The target is a bacterial thioredoxin-dependent peroxiredoxin.

Target sequence: MKALEEKLDLSFPVKAVVDGEKWEGPFAELIKRPTVVSVYMRNNTSSCDKQTVQMQTVAEELDKKGIGLIGLSKDTVGSHLKYAAKHGLSFPLVSDPDHLFAQATDSLVEKKMYGKTFLGPTRSAYLLRDDLSLAAAVEKVTSAAHGDELLSLVKEI

Starting binder: QPPPPYRKARRFVRLFDEYNELAKRGVGRNDPRYRYLWHEIEDMYDEFSDEEKAAAERLLAQR

Here is the predicted structure of the unmutated complex.
Amino acid sequence: MKALEEKLDLSFPVKAVVDGEKWEGPFAELIKRPTVVSVYMRNNTSSCDKQTVQMQTVAEELDKKGIGLIGLSKDTVGSHLKYAAKHGLSFPLVSDPDHLFAQATDSLVEKKMYGKTFLGPTRSAYLLRDDLSLAAAVEKVTSAAHGDELLSLVKEI
Amino acid sequence: QPPPPYRKARRFVRLFDEYNELAKRGVGRNDPRYRYLWHEIEDMYDEFSDEEKAAAERLLAQR
Repeated sequence: MKALEEKLDLSFPVKAVVDGEKWEGPFAELIKRPTVVSVYMRNNTSSCDKQTVQMQTVAEELDKKGIGLIGLSKDTVGSHLKYAAKHGLSFPLVSDPDHLFAQATDSLVEKKMYGKTFLGPTRSAYLLRDDLSLAAAVEKVTSAAHGDELLSLVKEI
Repeated sequence: QPPPPYRKARRFVRLFDEYNELAKRGVGRNDPRYRYLWHEIEDMYDEFSDEEKAAAERLLAQR
């Protein structure tokens, strides 16, 4: 993971769902205020559904505090459209199939099975300032408590 | 039929073997099959119980 206070390079292009519509542009353009980026593995799994529903329970409180909220996974933008509608999610969902966010935060981990490895992200969350500096992180999300995790996380600013 | 931890573990090992074989041949993230395998093994790995992970390790060790 990048050091706290380090500015991140989020200029890479992404596709996302924003306000129920497909959106495309540099990731950095989604960060117009202090923003939580919550990283999950895949839509429509038990742990990830708990995580995103927990994010929705605090979305209004974060918005009142001037803090943005983004969910990010490797799912397609088409999957994100259906997923947001299914669960009533109001925050943007970013499609990141190449794990570019985890690369930019230096948060890819080796996952090991009998001497062979592959790289992937962890279930995590990151508080970014509007200048793209990393203010704080949850390095390992507990899906059922994620709403409380986010409320605690944002106290760092 | 195998116990539940071995069913998931067998599927993982089959996909993981193909993923590693593609990687040995220099196939990478631009290939649709490689990308599918990469995402599937990642999903299974992240959702494994301790028992399922141990079963996958044993199956890989037997080869």

Every structure and outcome here is a computed prediction, and none has been confirmed by experiment.

Could the binder edits Arg35→Ile and Tyr45→Trp cost it some of its modelled grip on the target?

Prediction: Yes, the grip loosens. Both edits make the second helix more hydrophobic, but neither this variant nor the starting binder has a reliable pose, so the decline is uncertain and no contact explains it. The starting binder remains the incumbent, the design each new step builds on and is compared with.

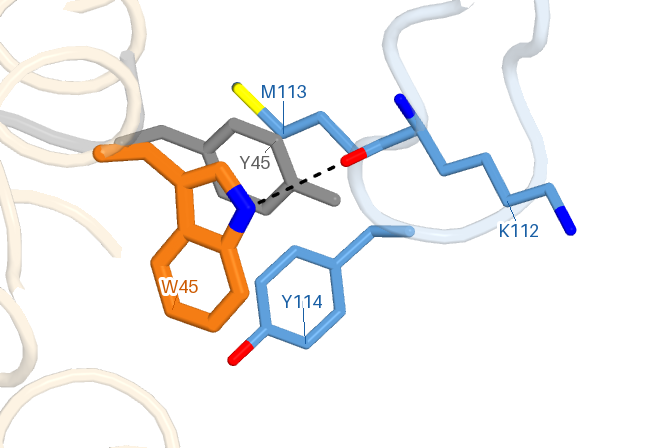
Tyr45→Trp near target Lys112, Met113 and Tyr114, with the old binder overlaid on the new pose, the old side chain gray, the new one orange and target residues blue. Each close-up shows one of several predicted models, with close polar atoms joined by dashes; some don't hold up in repeat predictions, and the text doesn't count them.

How does Asp43→Asn in the binder change predicted affinity?

Prediction: It probably leaves it unchanged. The edit removes a negative charge from the second helix while preserving side-chain size. With the pose still unsettled, this says little about the position, and Asp43 stays.

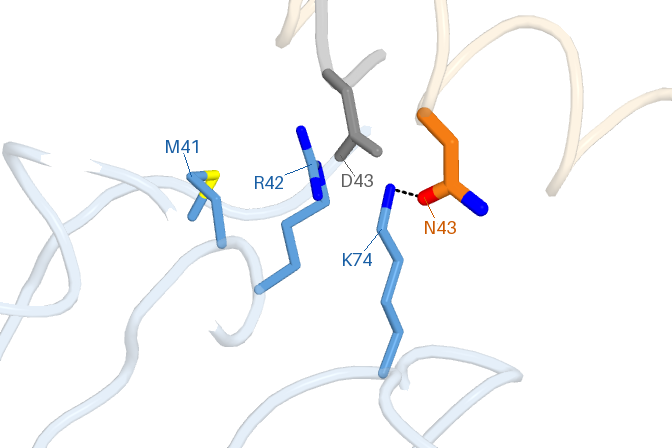
Asp43→Asn near target Met41, Arg42 and Lys74.

What happens to computed affinity when Phe48→Met and Glu57→Arg enter the binder?

Prediction: Affinity holds roughly steady. A loop trades a ring for a flexible chain and the third helix has a charge reversed, yet no trustworthy binding arrangement emerges. Neither edit is kept.

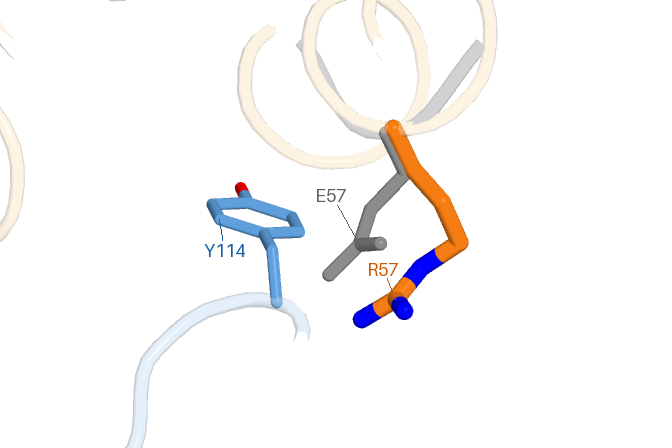
Glu57→Arg near target Tyr114, with the old binder overlaid on the new pose.

Could Arg29→Tyr, Trp38→Asn and His39→Arg weaken the binder's modelled hold?

Prediction: No, the hold tightens greatly, and a credible pose appears. From a binder loop, Tyr29 hydrogen-bonds to the backbone of target Asp98 and lies against that residue, Gln103, Leu108 and Leu119. On the binder's second helix, Asn38 touches target Leu119 and hydrogen-bonds to its backbone, while Arg39 meets target Pro97 and forms a salt bridge with Asp98.

Backbone hydrogen bonds demand precise geometry, so these contacts plausibly fix the binder's orientation. This step cannot divide the credit, and all three edits pass into the new incumbent.

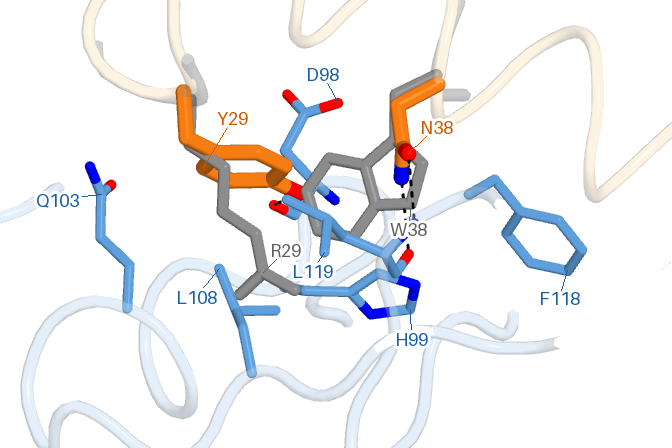
Arg29→Tyr and Trp38→Asn near target Asp98, Gln103, Leu108 and Leu119, with the old binder overlaid on the new pose.

How does the binder edit Tyr45→Asn affect expected affinity?

Prediction: It probably raises it. The tyrosine, on the second helix, rested against target Met113 alone. Asparagine keeps that contact and also reaches target Tyr114, hydrogen-bonding to it. Binder Phe12 gains Tyr114 and binder Asn20 gains target Lys116, although binder Phe16 leaves target Thr117. The smaller amide may let Tyr114 settle closer. Asn45 joins the incumbent.

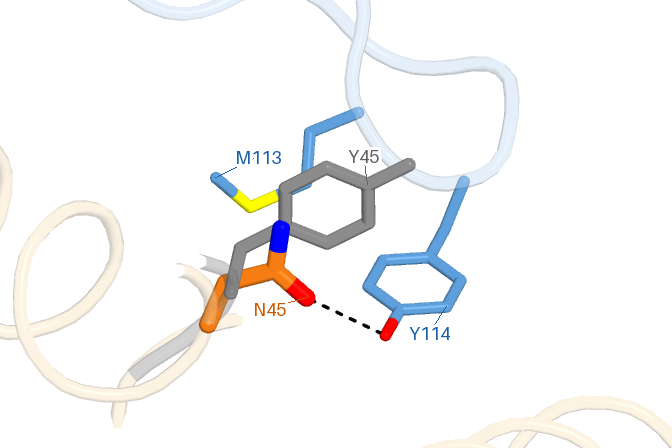
Tyr45→Asn beside target Met113 and Tyr114.

What happens to predicted affinity when the binder takes Tyr29→Arg and Leu60→Glu?

Prediction: Affinity falls. Of the tyrosine's target partners, Arg29 retains only Leu108, and binder Asn38 shifts from target Leu119 to Phe118, losing its backbone hydrogen bond. On the third helix, Glu60 keeps the leucine's contact with target Tyr114 and, like binder Asp17, forms a salt bridge with target Lys116. These probably exposed charge pairs seem not to repay the losses, though neither edit is isolated. Both are dropped.

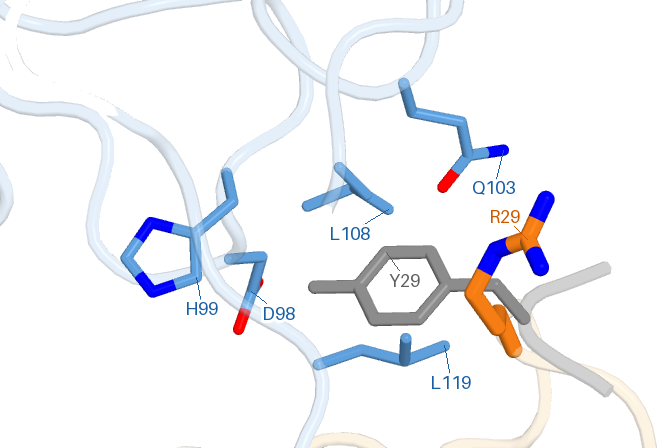
Tyr29→Arg among target Asp98, Gln103, Leu108 and Leu119.

Could Asn45→Phe with Leu60→Met loosen the binder's computed grip?

Prediction: No, the grip stays about as before. Phe45 still touches target Met113 and Tyr114 but cannot make the asparagine's hydrogen bond. Met60 extends from target Tyr114 to Lys116. Added packing may offset the missing bond, or both edits may be nearly neutral. The incumbent stands.

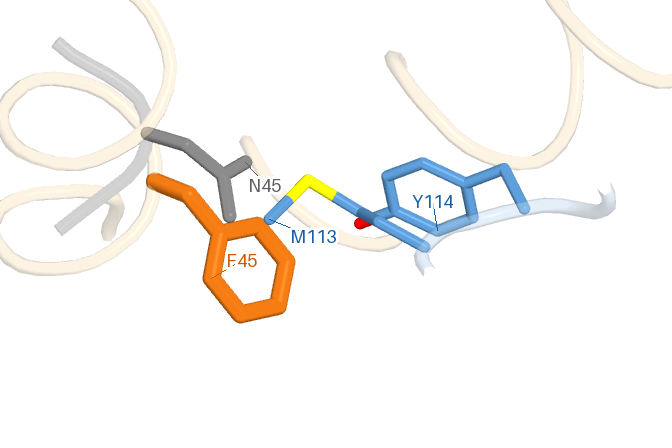
Asn45→Phe beside target Met113 and Tyr114.

How does Phe12→Gln in the binder's first helix change modelled affinity?

Prediction: It probably makes little difference. The ring lay against target Met113 and Tyr114, which glutamine only grazes. Binder Asn45 also loses its packing with Tyr114, but binder Lys53 moves against that ring and binder Leu60 reaches target Lys116. Neighbours apparently compensate. Phe12 is retained.

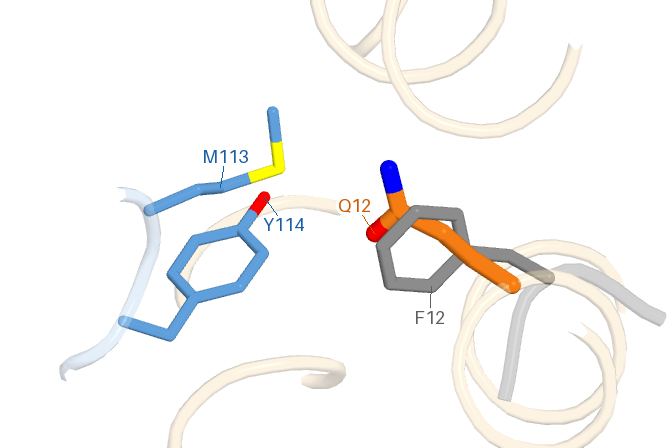
Phe12→Gln beside target Met113 and Tyr114.

What happens to expected affinity when Asn30→Ile is introduced into the binder's loop?

Prediction: Affinity stays much the same. Asparagine hydrogen-bonds to target Gln103, whereas the nonpolar isoleucine merely brushes it. That bond seems to contribute little, perhaps because water can satisfy both partners equally well. The edit is not kept.

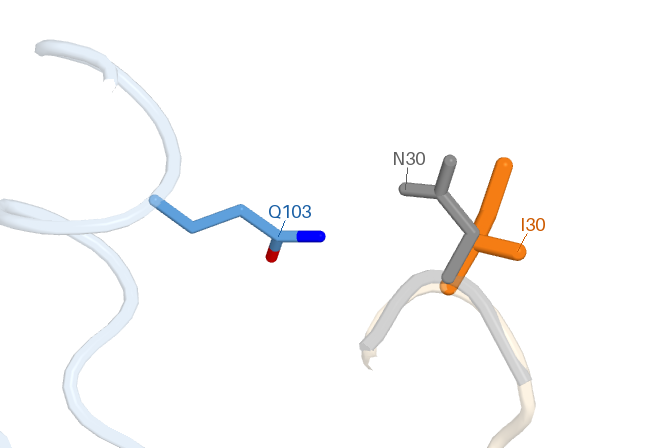
Asn30→Ile beside target Gln103.

Could Asn45→Met cost the binder some of its predicted grip?

Prediction: Yes, the grip slackens. Methionine touches target Met113 and Phe118 but abandons Tyr114, hydrogen bond included. Binder Phe12 and Phe16 both lose target Met113 as well. Asparagine and phenylalanine at position 45 reach Tyr114, while methionine and the original tyrosine do not, which suggests that this contact matters more than hydrophobicity alone. Asn45 stays.

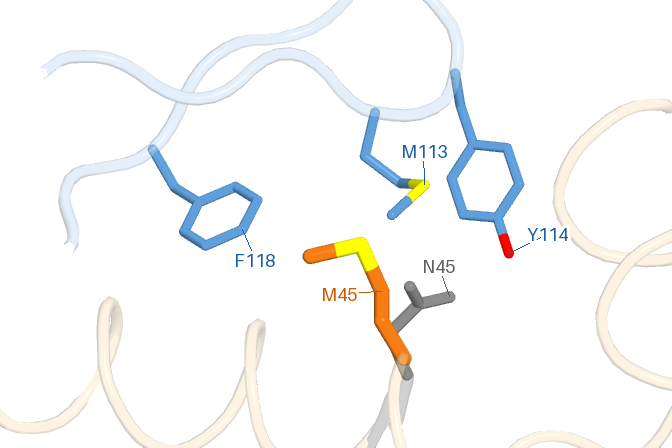
Asn45→Met among target Met113, Tyr114 and Phe118.

How does the binder edit Tyr19→Phe alter computed affinity?

Prediction: It probably lowers it sharply. Either ring, projecting from the first helix, rests on target Phe118. Elsewhere, binder Phe16 loses target Met113 and binder Asn45 loses its packing with target Tyr114. The hydroxyl appears to matter, but it has no evident bonding partner on the target in the incumbent, and the contacts do not explain so large a drop. Tyr19 stays.

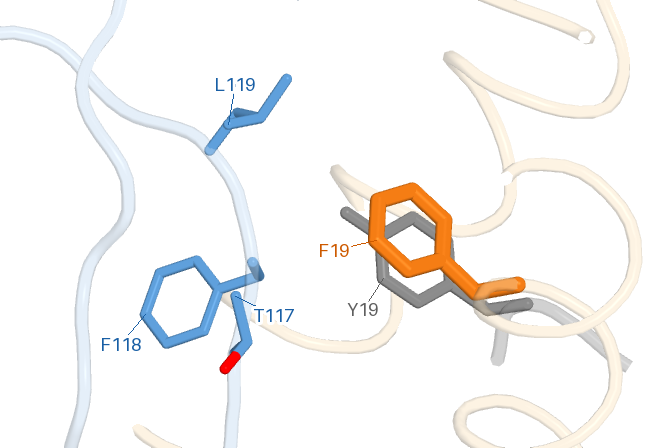
Tyr19→Phe near target Thr117, Phe118 and Leu119.

What happens to modelled affinity when Phe12→Trp and Arg39→Phe enter the binder?

Prediction: Affinity falls steeply, and the pose becomes unreliable. Phenylalanine cannot replace the salt bridge from Arg39 to target Asp98, and tryptophan might crowd target Met113 and Tyr114, where Phe12 sat. Either edit could be responsible, and both are discarded.

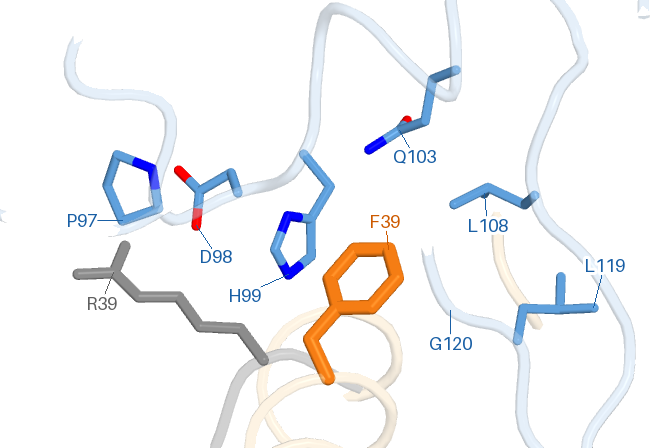
Arg39→Phe near target Pro97, Asp98 and His99.

Could Tyr29→Arg, Arg35→Met and Arg39→Gly weaken the binder's expected hold?

Prediction: Yes, drastically, and no dependable pose remains. The edits remove both side chains that bonded to target Asp98, along with Arg35, which skimmed target Asp98, Leu100 and Gln103. Glycine may also destabilize the second helix. The causes cannot be separated, and the incumbent is unchanged.

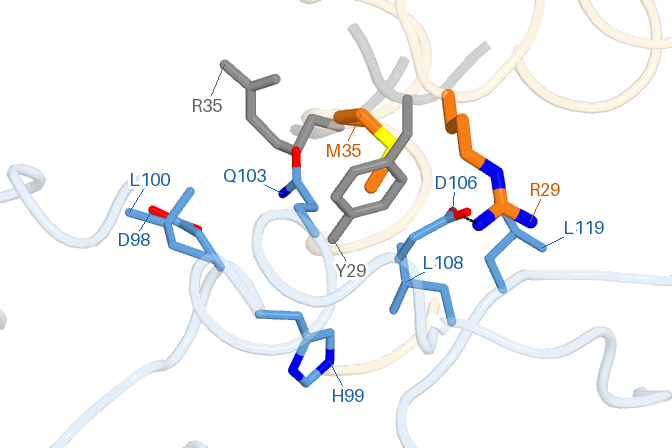
Tyr29→Arg and Arg35→Met near target Asp98, Leu100, Gln103 and Leu108.

How does Arg35→Ala alone change the binder's predicted affinity?

Prediction: It probably lowers it a great deal. Alanine makes no lasting target contact, and binder Asn30 loses its hydrogen bond to target Gln103, although binder Tyr19 gains one to the backbone of target Leu119. The arginine's light contacts hardly account for the drop, and the Asn30 bond looked dispensable earlier. Its positive charge near target Asp98 may help, or it may support the binder's loop. Arg35 stays.

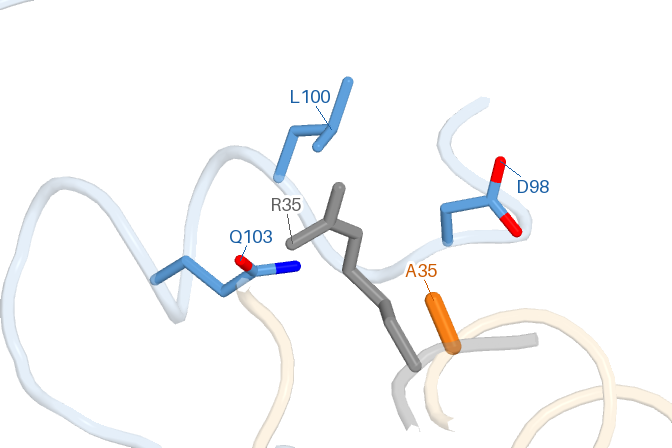
Arg35→Ala near target Asp98, Leu100 and Gln103.

What happens to computed affinity when the binder takes Leu60→Phe?

Prediction: Affinity rises. Leucine touched only target Tyr114, while phenylalanine spans Tyr114 and Lys116. Binder Phe16 regains target Thr117 as binder Asn20 draws back from Lys116. Glutamate and methionine also reached Lys116, with no net gain, but came with other edits. A broad ring plausibly suits both the tyrosine and the lysine's hydrocarbon stem. Phe60 is carried forward.

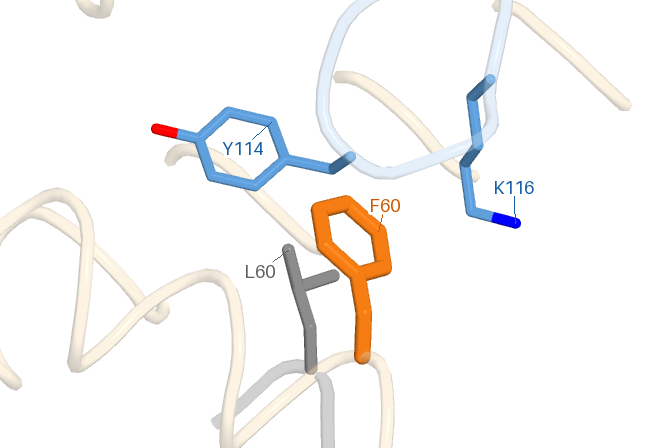
Leu60→Phe beside target Tyr114 and Lys116.

Could Asn20→Ala and Ala56→Val cost the binder some modelled grip?

Prediction: No, the grip tightens. On the first helix, Asn20 only grazed target Lys116 and Thr117, and alanine makes no consistent contact. On the third, valine offers target Tyr114 more nonpolar surface than alanine did. Snugger packing, alanine's preference for helices, or both may explain the gain. The pair joins the incumbent.

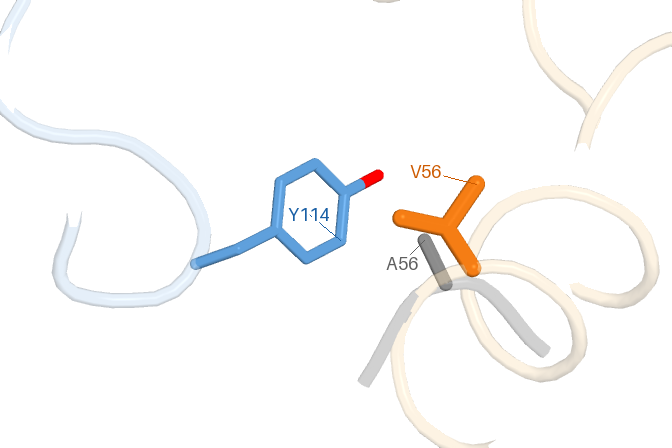
Ala56→Val beside target Tyr114.

How does Tyr29→Lys in the binder change expected affinity?

Prediction: It probably lowers it severely. Lysine still reaches target Gln103 and Leu108 but loses Leu119 and the hydrogen bond to the Asp98 backbone. Binder Asn38 no longer packs against Leu119, and binder Phe16 leaves target Thr117. A new bond from binder Tyr19 to the Leu119 backbone does not make up the loss. This lone edit suggests that a flexible cation cannot replace a ring tipped with a hydroxyl. Tyr29 stays.

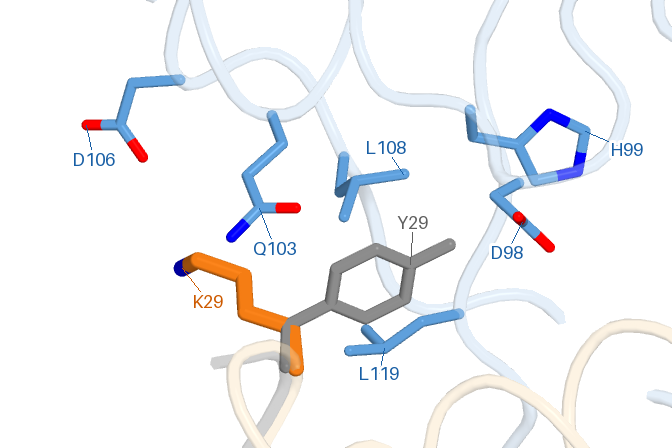
Tyr29→Lys among target Asp98, Gln103, Leu108 and Leu119.

What happens to predicted affinity when Phe12→Leu, Tyr29→Ser and Glu57→Trp enter the binder?

Prediction: Affinity drops sharply. Leu12 loses target Met113 and scarcely meets Tyr114, while Trp57 lies against Tyr114 as the glutamate did. Ser29 has a hydroxyl but little reach: it loses target Asp98 and Leu119 and only brushes Gln103 and Leu108. The lysine result makes position 29 a likely cause, though the other edits may contribute. None is kept.

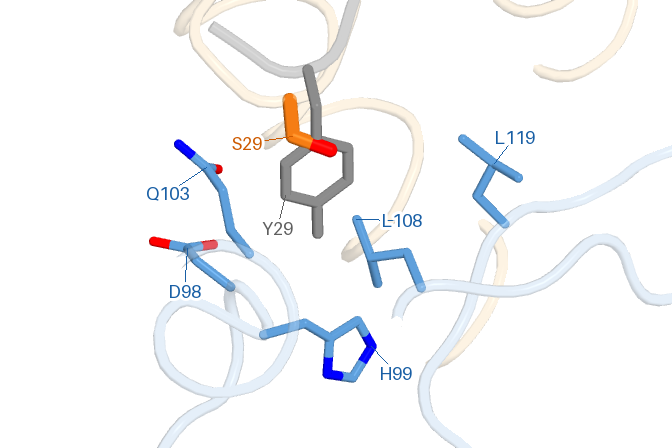
Tyr29→Ser among target Asp98, Gln103, Leu108 and Leu119.

Could Arg39→Glu loosen the binder's computed grip?

Prediction: Yes, greatly, and the pose can no longer be trusted. Arginine lay against target Pro97 and paired with Asp98, which glutamate would be expected to repel. The variants carrying phenylalanine or glycine here also lacked a reliable pose, consistent with a need for the salt bridge. Arg39 stays.

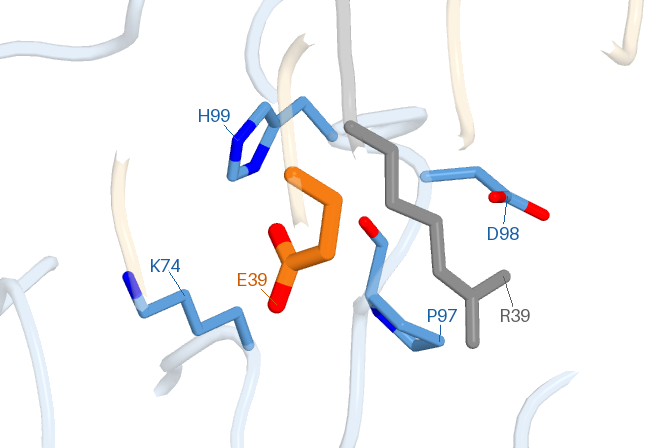
Arg39→Glu near target Lys74, Pro97, Asp98 and His99.

The best design overall carries Asn20→Ala, Arg29→Tyr, Trp38→Asn, His39→Arg, Tyr45→Asn, Ala56→Val and Leu60→Phe. It has a confidently modelled interface and is predicted to bind far better than the start.

Final binder: QPPPPYRKARRFVRLFDEYAELAKRGVGYNDPRYRYLNREIEDMNDEFSDEEKAAVERLFAQR

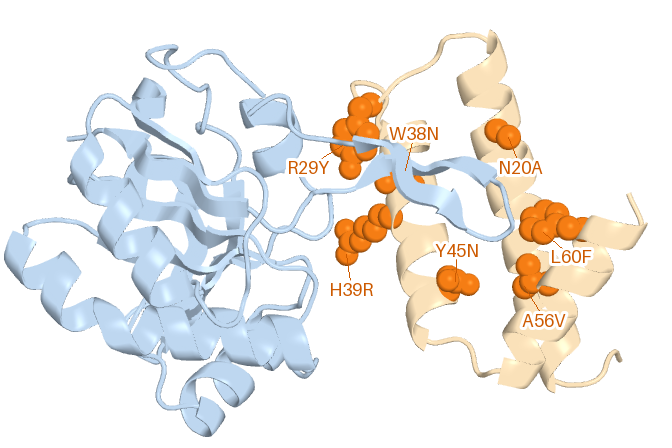
The final complex, with the target pale blue, the binder pale orange and side chains that differ from the start as orange spheres.

The predictions favor a binder that engages the target's Asp98 loop and the stretch from Met113 to Leu119 together. Binder position 29 calls for tyrosine, to bond with the Asp98 backbone and cover Gln103, Leu108 and Leu119, and positions 39 and 35 call for arginine near Asp98. Binder Asn38 supplies an amide to the Leu119 backbone, though it is never tested alone, and binder Tyr19, against target Phe118, should keep its hydroxyl.

Around target Tyr114, the models favor a compact hydrogen-bonding Asn45 and nonpolar packing from Phe60 and Val56, the latter supported only together with Ala20. Binder Phe12 and Phe16 cover target Met113, though positions 12 and 30 tolerate some change. Binder Glu42 hydrogen-bonds to target His99, binder Asp43 pairs with target Lys74, and binder Asp46 pairs with target Arg42 and Lys74, but these acids are untested in the settled pose.

The predictions argue against replacing binder Tyr29 with a short or positively charged side chain, putting an acid at 39, trimming Arg35, removing the Tyr19 hydroxyl, or choosing a residue at 45 that loses touch with target Tyr114.